The target is a two-component regulator histidine sensor kinase from Caballeronia.

Target sequence: MMFLFVEDDENVAAAFAELAASLGHRADIARTGGEALQMAGQTRYDTVFMDIGLPDMDGRKLCEYIRCAGASNDACIVAVTGNQDFDAATSVQFDGCLRKPVTASQLTGTIDRC

Starting nanobody, numbered sequentially along the chain: QVQLQESGGGLVQPGGSLRLSCAASGFIFSHYGMSWVRQAPGEGREWVSDINRFGRKTYYADSVKGRFTIARDNVKNTLYLLMDSLKSDDTAVYYCARSFWDPNFEPVFDYWGQGTQVTVSS

Predicted complex (target, then binder):
């Protein structure tokens, strides 16, 4: 599968890319919402994993933009969170959710629910 | 504004079948997961079934597995619940809800319909 991981922390992004590769998937990394939007507009990703707290935009807005237009408009979009508070009002915009740190079983289970 | 309108409830004998519909408007239906939730008299709301926005993955409470089928039509903006082999324990008001459902998280329902009554009695 072809993944896009939107994460501004280089170590977290590298760990995810290594995990995805170990499971036989390809992962591209975007470090900002703007970069993610450009990449998702040009490349069809099967799944987009995004941190809600991006440095340049709200991840929930990024989700809306990707779904409305571009090459990845039919992608499964999964929120990645580092805390227990998953906003009930905005959670309905995503197809799934993962808590950091992401494990192989969590990744596989989330993809299966797409 | 988000609007969800259930229909198709009624009185049915045990072992009977019923199809519920939920008409959706005021949002892009194909962008959201949807659920059925029921409430029996004097009880709390019980999640029944969920379908992802693509219509490809469906999930059921253990109490209805094998008897109920959730489906959606993203062209007609309509959610369905096909109920077979109905039992008295299925008597409840059935609500259509816009949802986030994941087995590792508490279900979230941000908009609800008014409900449709299903009564299973002889």
């Amino acid at each position: 599968m072809m993944f896009l991981f939107v994460e501004d922390d280089e170590n977290v992004a590298a760990a995810f890319a290594e995990l995805a590769a170990s499971l036989g998937h390809r992962a591209d990394i975007a470090r900002t919402g703007g970069e993610a939007l450009q990449m998702a507009g040009q490349t069809r990703y099967d799944t987009v994993f995004m941190d809600i707290g991006l440095p340049d935009m709200d991840g929930r807005k990024l989700c809306e933009y990707i779904r409305c237009a571009g090459a990845s408009n039919d992608a499964c979009i999964v929120a990645v969170t580092g805390n227990q508070d998953f906003d009930a009002a905005t959670s309905v915009q995503f197809d799934g959710c993962l808590r950091k740190p992401v494990t192989a079983s969590q990744l596989t289970g989330t993809i299966d629910r797409c | 504004q988000v609007q969800l309108q259930e229909s198709g409830g009624g009185l049915v004998q045990p072992g009977g079948s019923l199809r519920l519909s939920c008409a959706a408007s005021g949002f892009i239906f194909s962008h959201y997961g949807m659920s059925w939730v029921r409430q029996a008299p004097g009880e709390g709301r019980e999640w029944v079934s969920d379908i992802n926005r693509f219509g490809r993955k469906t999930y059921y409470a253990d109490s209805v597995k094998g008897r109920f089928t959730i489906a959606r039509d993203n062209v007609k903006n309509t959610l369905y619940l096909l109920m077979d082999s109905l039992k008295s324990d299925d008597t409840a008001v059935y609500y259509c809800a816009r949802s986030f459902w994941d087995p590792n998280f508490e279900p979230v329902f941000d908009y609800w319909g008014q409900g449709t009554q299903v009564t299973v009695s002889s």

All structures and binding outcomes here are computed predictions, and none is measured in an experiment.

Is binding to the target worse or better with P103L? Worse, by prediction. The binder's P103, in CDR3, rests against target R113, and with leucine the complex has no reliable pose. Proline restricts the backbone, so it may help hold the loop in shape. The starting design remains the running best, the base for each trial until a variant beats it.

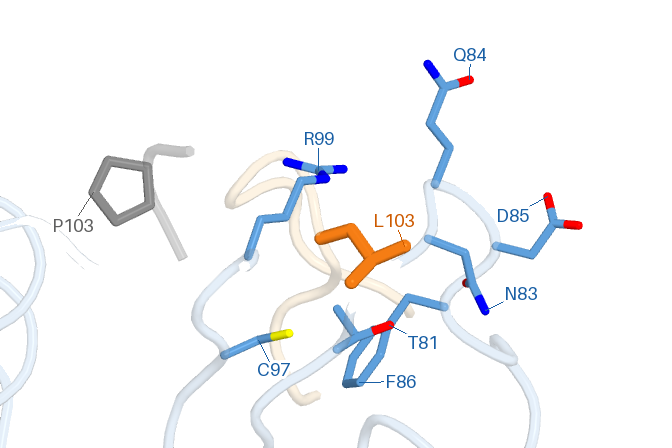
P103L is overlaid on the earlier pose near target F86, C97 and R99, with the old side chain gray, the new one orange and target residues blue. The close-ups each come from a single predicted structure, whose polar contacts are dashed; the text goes by what most predictions agree on, which may be fewer bonds.

If the N52F/R53Y/R98W/N104Y variant were built, would it beat the running best? Probably not; it is predicted to fall far short. In CDR2, N52 hydrogen-bonds to the backbone of target R113 and C114, and R53 forms a salt bridge with target D95. Binder R98 and N104 only graze the target. Losing the polar links could matter, but the variant's pose is uncertain and no single substitution can be blamed.

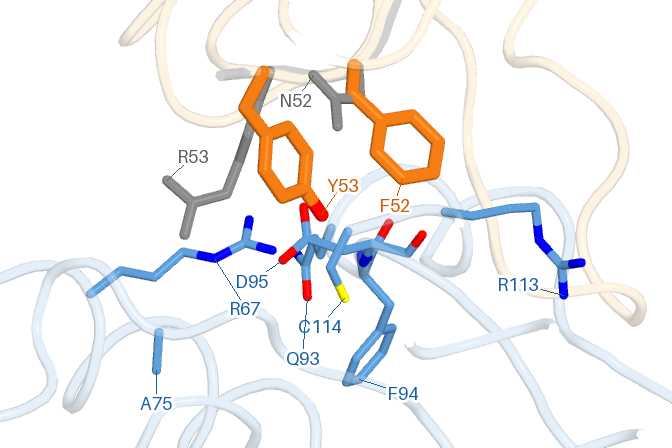
R53Y and N52F are overlaid on the earlier pose near target R67, D95, R113 and C114.

How does binding shift, if at all, with H31L/Y32G/N52S/F54G? Predicted binding shifts downward. In CDR1, H31 contacts target R67 and Y32 meets target V92, while binder F54 lies against target D74 and C76. The glycines remove aromatic packing surface and may loosen the loops, though no dependable pose confirms this.

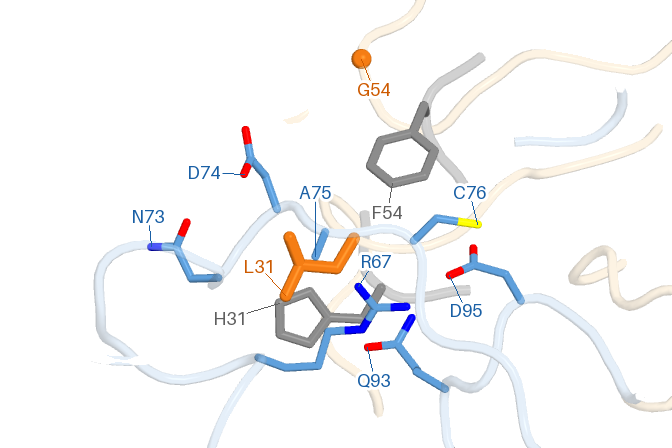
H31L and F54G are shown with target R67, D74 and C76.

Is binding worse or better with N104M? Much worse, as modelled. This CDR3 asparagine only brushes target R99 and R113, and the variant cannot be placed reliably. The contacts do not explain so large a loss.

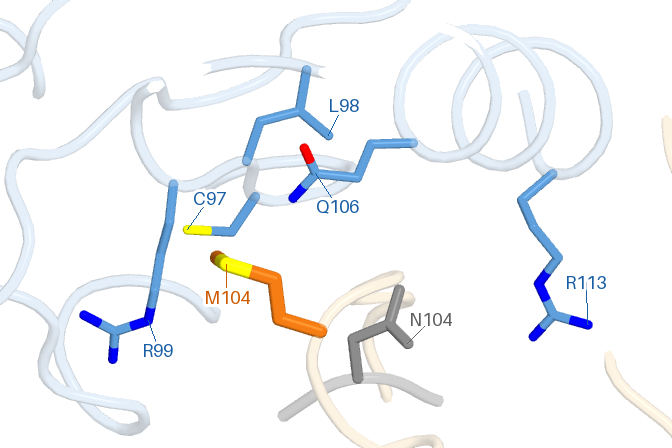
N104M is shown with target R99, Q106 and R113.

Would a V108N variant beat the running best? Probably not; its computed binding is far weaker. V108 in CDR3 sits against target A88, a small nonpolar side chain that plausibly suits valine better than a polar amide. Where the asparagine would settle is unclear.

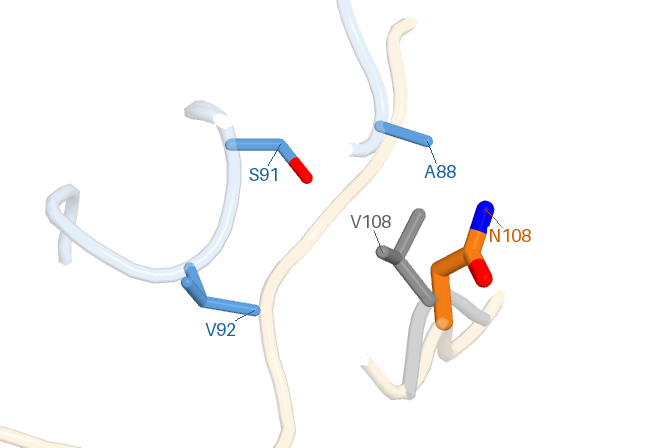
V108N is overlaid on the earlier pose near target A88, S91 and V92.

Which way, if any, does F100R move binding? Downward, in the prediction. F100 in CDR3 nestles among target F86, S91, V92, F94, G96 and C97. The variant has no trustworthy pose, but a charged side chain is probably a poor match for this largely nonpolar patch.

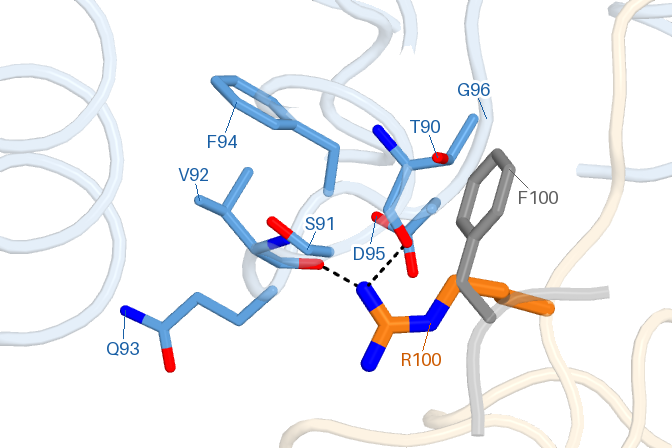
F100R is shown with target S91, V92, F94 and G96.

Does Y32F/F54R/K57D/N104W make binding worse or better? Far worse, by prediction. This trial replaces the binder ring lying on target D74 and C76. It also reverses the charge of binder K57, which hydrogen-bonds to the backbone of target D112. Either could hurt, but the substitutions are not separated and their new contacts are uncertain.

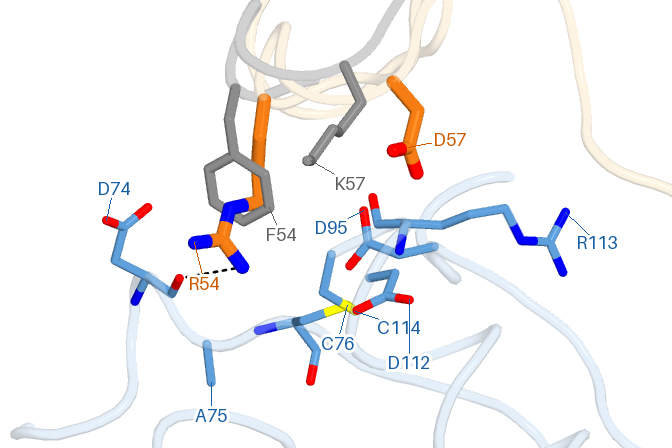
F54R and K57D are shown with target D74, C76, D112 and C114.

If built, would F100L outdo the running best? Probably not; it is expected to bind much more weakly. Leucine keeps this binder position nonpolar, yet no convincing pose emerges. The patch around target F86 and V92 therefore seems to need the size or flat shape of phenylalanine as well as its hydrophobicity.

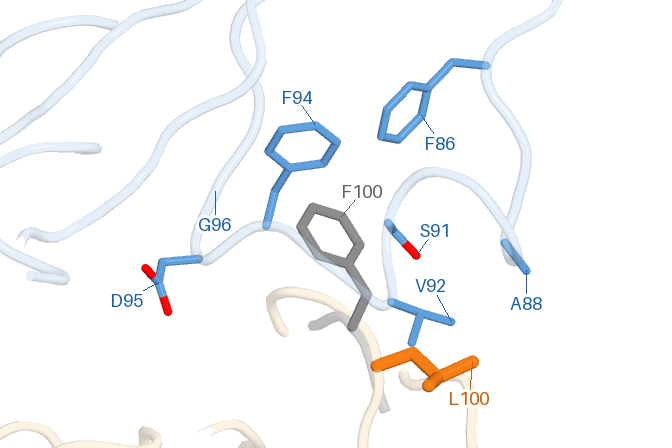
F100L is shown with target F86, S91, V92 and F94.

How does binding respond to F105L? Modelled binding declines. F105 in CDR3 leans on target C97 and R99. Leucine's placement is unresolved, but it may cover that surface less well than a broad ring.

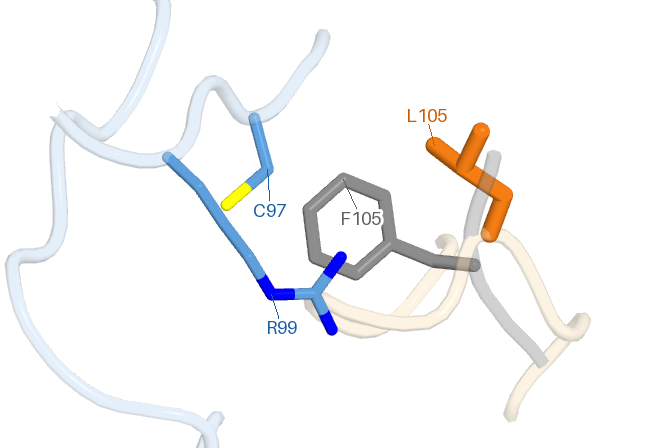
F105L is overlaid on the earlier pose near target C97 and R99.

Is binding worse or better with N52T? Better, by prediction, and this variant becomes the running best. The CDR2 threonine gives up asparagine's hydrogen bonds to the backbone of target R113 and C114, and the pose shifts. Binder D50 gains a salt bridge with target R113, and binder R56 gains one with target D74.

The new pose has costs too. Binder R56 approaches the like-charged target R44 and loses its bond to target C114, while binder K57 and F100 come away from target R113 and F94, respectively. Since threonine itself hardly reaches the target, the benefit probably comes from the repositioning and its salt bridges.

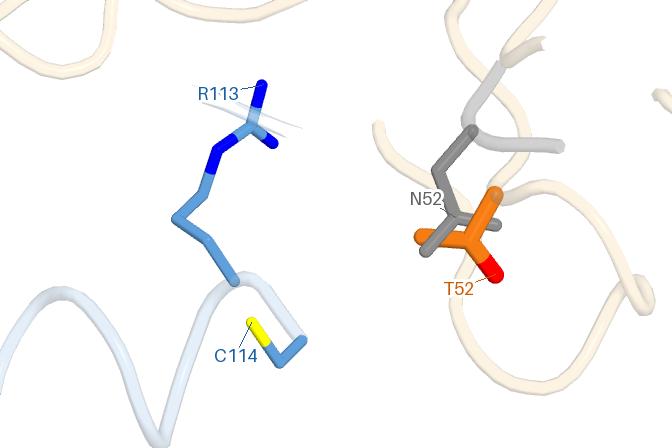
N52T is shown with target R113 and C114.

Would T52R/R53H/R98L/D110M, if built, beat the running best? Most likely, yes; the predicted gain is large, and all four substitutions are carried forward. In CDR2, R52 takes over the salt bridge to target D95 from position 53. Binder H53 lies against target R67 and D74 and hydrogen-bonds to the backbone of target N73, without the like-charge pairing that arginine had with R67.

In CDR3, L98 packs against target V92, which arginine only skimmed, and M110 covers target A88, A89 and V92, where aspartate met V92 alone. The bridge from binder D50 to target R113 is lost. Better charge placement and fuller nonpolar packing are both plausible causes, and this trial cannot divide the credit.

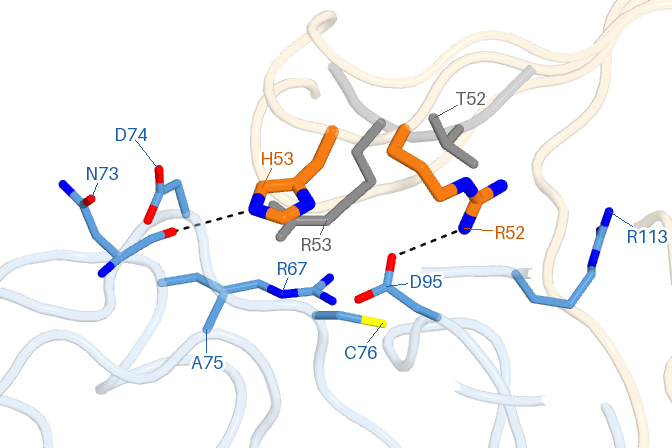
R53H and T52R are shown with target R67, N73, D74 and D95.

How does binding shift, if at all, with M110L? It drops sharply in the prediction. Leucine still meets target A88 and V92 but misses A89, and binder V108 loses contact with target F86. Methionine's longer, unbranched chain appears to span this helical surface better.

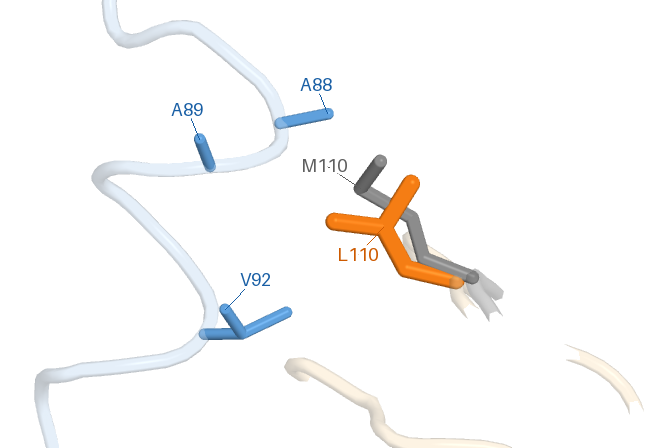
M110L is shown with target A88, A89 and V92, with the old binder overlaid on the new pose.

Is binding worse or better with W101Y? Far worse, as computed. W101 in CDR3 lies against target V78, D95, G96, C97, L98, T110 and R113. Its backbone pairs with those of target D95 and C97, and its side chain hydrogen-bonds to the D95 backbone. Tyrosine yields no reliable pose, perhaps because it cannot reproduce the indole's bulk and bonding geometry.

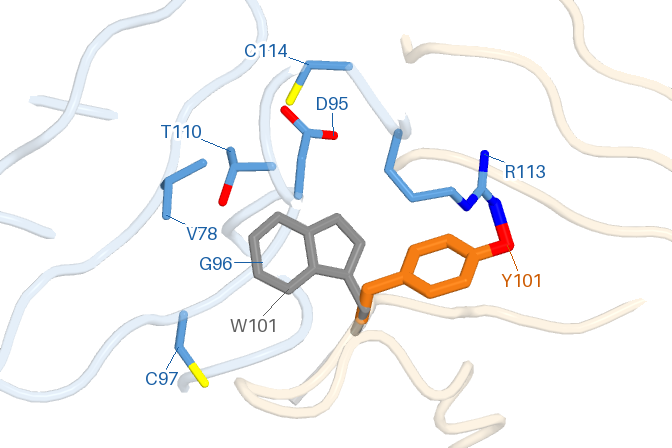
W101Y is shown with target V78, D95, C97 and R113.

Would a W101F/F105G/E106R/M110S variant overtake the running best? Probably not; it is predicted to trail by a wide margin. Binder F101 keeps the backbone pairing but packs only against target R113. Binder G105 gives up the ring's contacts with target L98, Q106, G109 and T110, and binder S110 retains only target V92. Binder position 106 makes no lasting contact before or after. The combined loss of CDR3 packing is the likely cause.

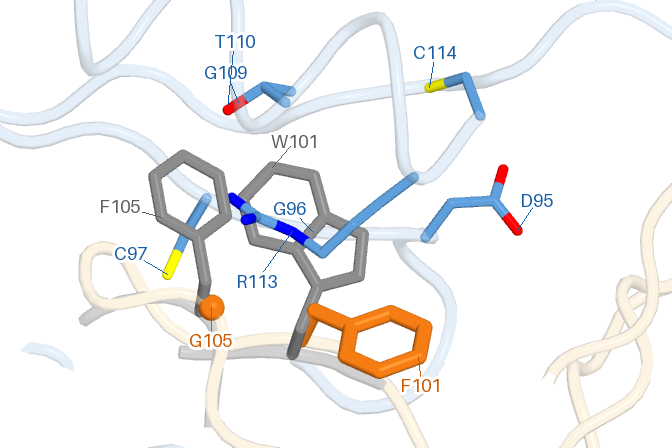
W101F and F105G are shown with target D95, C97, T110 and R113.

What happens to binding with Y59E/F100Y/F105W/Y111P? Predicted binding falls steeply. Binder Y59 hydrogen-bonds to the backbone of target R113, binder F100 and F105 both pack broadly, and binder Y111 just grazes target V92. Larger rings might crowd the interface, or proline might distort CDR3, but without a dependable pose these remain guesses.

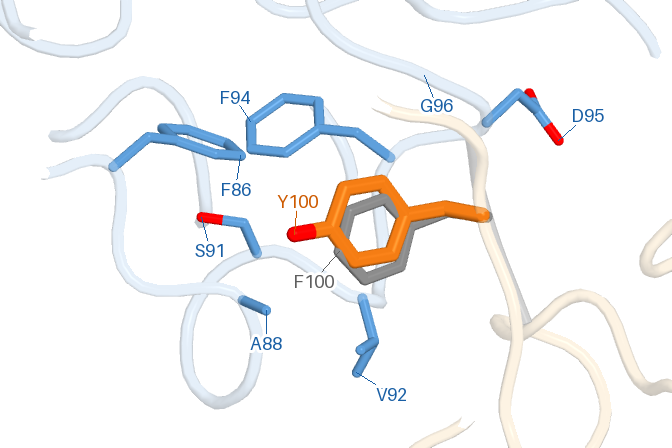
F100Y is shown with target F86, A88, S91 and V92.

Is binding worse or better with Y32T/K57I/Y59N/F100Y? Worse, as modelled. Binder T32 keeps target V92 but loses Q93, binder I57 scarcely reaches target C114, and binder N59 lacks the hydrogen bond to target R113. Binder Y100 gains target C97 but leaves S91, V92 and D95. New contacts elsewhere, such as binder R52 against target C76, apparently do not compensate.

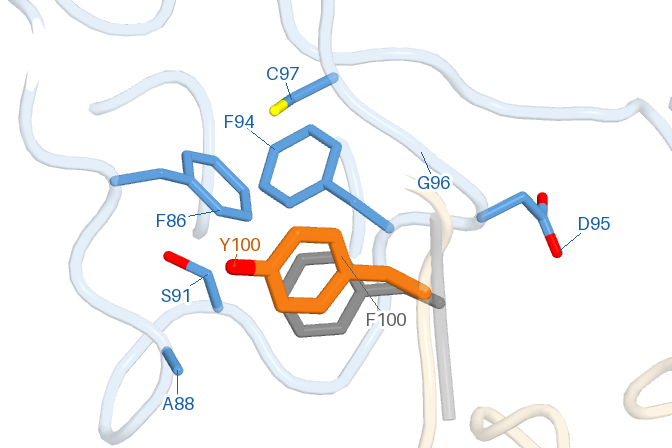
F100Y is shown with target F86, A88, G96 and C97.

Built on the current running best, would F100L come out ahead? Probably not; predicted binding is again far weaker. Leucine holds on to target F86, S91 and V92 but loses A88, D95 and G96, and binder W101 stops packing against target C97. A loss in both backgrounds suggests that the ring fills this site in a way leucine cannot.

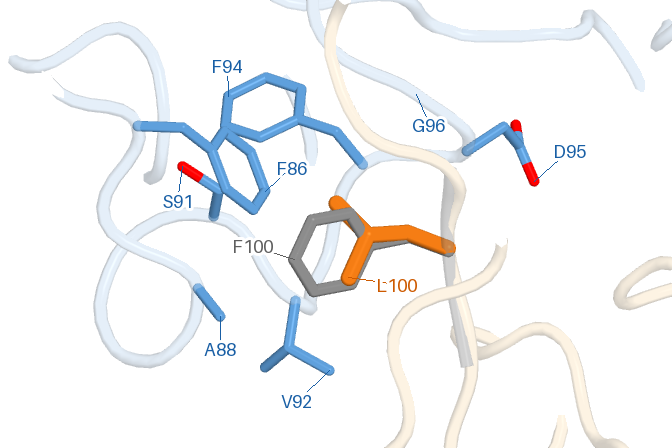
F100L is shown with target F86, A88, V92 and G96.

How does binding shift, if at all, with F54L? It shifts upward in the prediction, and the substitution is kept. Leucine in CDR2 touches target N73 and D74, just as phenylalanine does. Binder K57 and Y59 gain hydrogen bonds to the backbone of target D74 and C114, respectively, while binder V108 parts from target F86. The smaller side chain may let CDR2 settle more favorably.

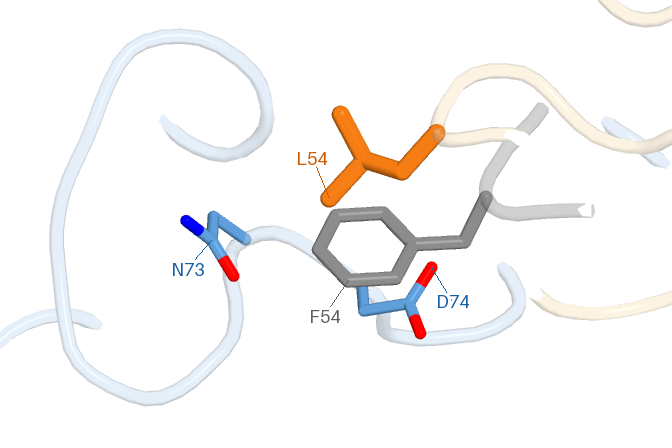
F54L is shown with target N73 and D74.

The best design overall carries N52R/R53H/F54L/R98L/D110M and is predicted to bind far better than the start, with a confidently modelled interface.

Final sequence: QVQLQESGGGLVQPGGSLRLSCAASGFIFSHYGMSWVRQAPGEGREWVSDIRHLGRKTYYADSVKGRFTIARDNVKNTLYLLMDSLKSDDTAVYYCALSFWDPNFEPVFMYWGQGTQVTVSS

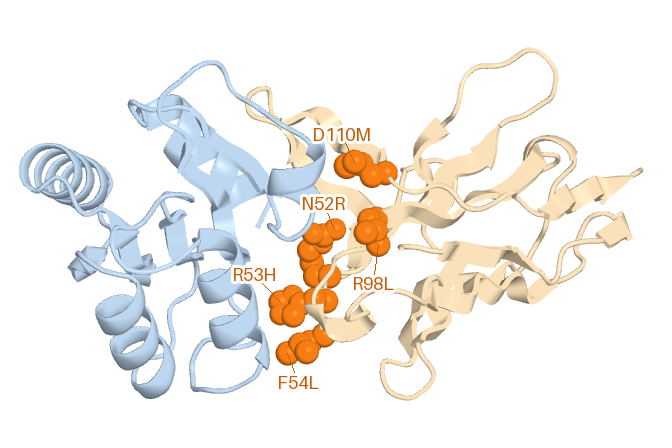
The final complex is shown with the target pale blue, the binder pale orange and the side chains that differ from the start as orange spheres.

The predictions favor a binder with broad nonpolar packing from CDR3. That means F100 against target F86 and V92, W101 along target D95 to L98, and F105 against the target helix from Q106 to R113, with P103 retained in the loop. Methionine is preferred over leucine at binder position 110, where it spans target A88, A89 and V92. Binder L98 joins it on V92, though its own contribution is not isolated.

In CDR2, the favored combination has R52 paired with target D95, H53 beside target R67, and L54 and R56 at target D74. The predictions argue against shrinking the CDR3 aromatics, placing arginine at binder position 100 or making binder V108 an asparagine. They also call for care at binder N104, where methionine is costly even though the asparagine makes little contact.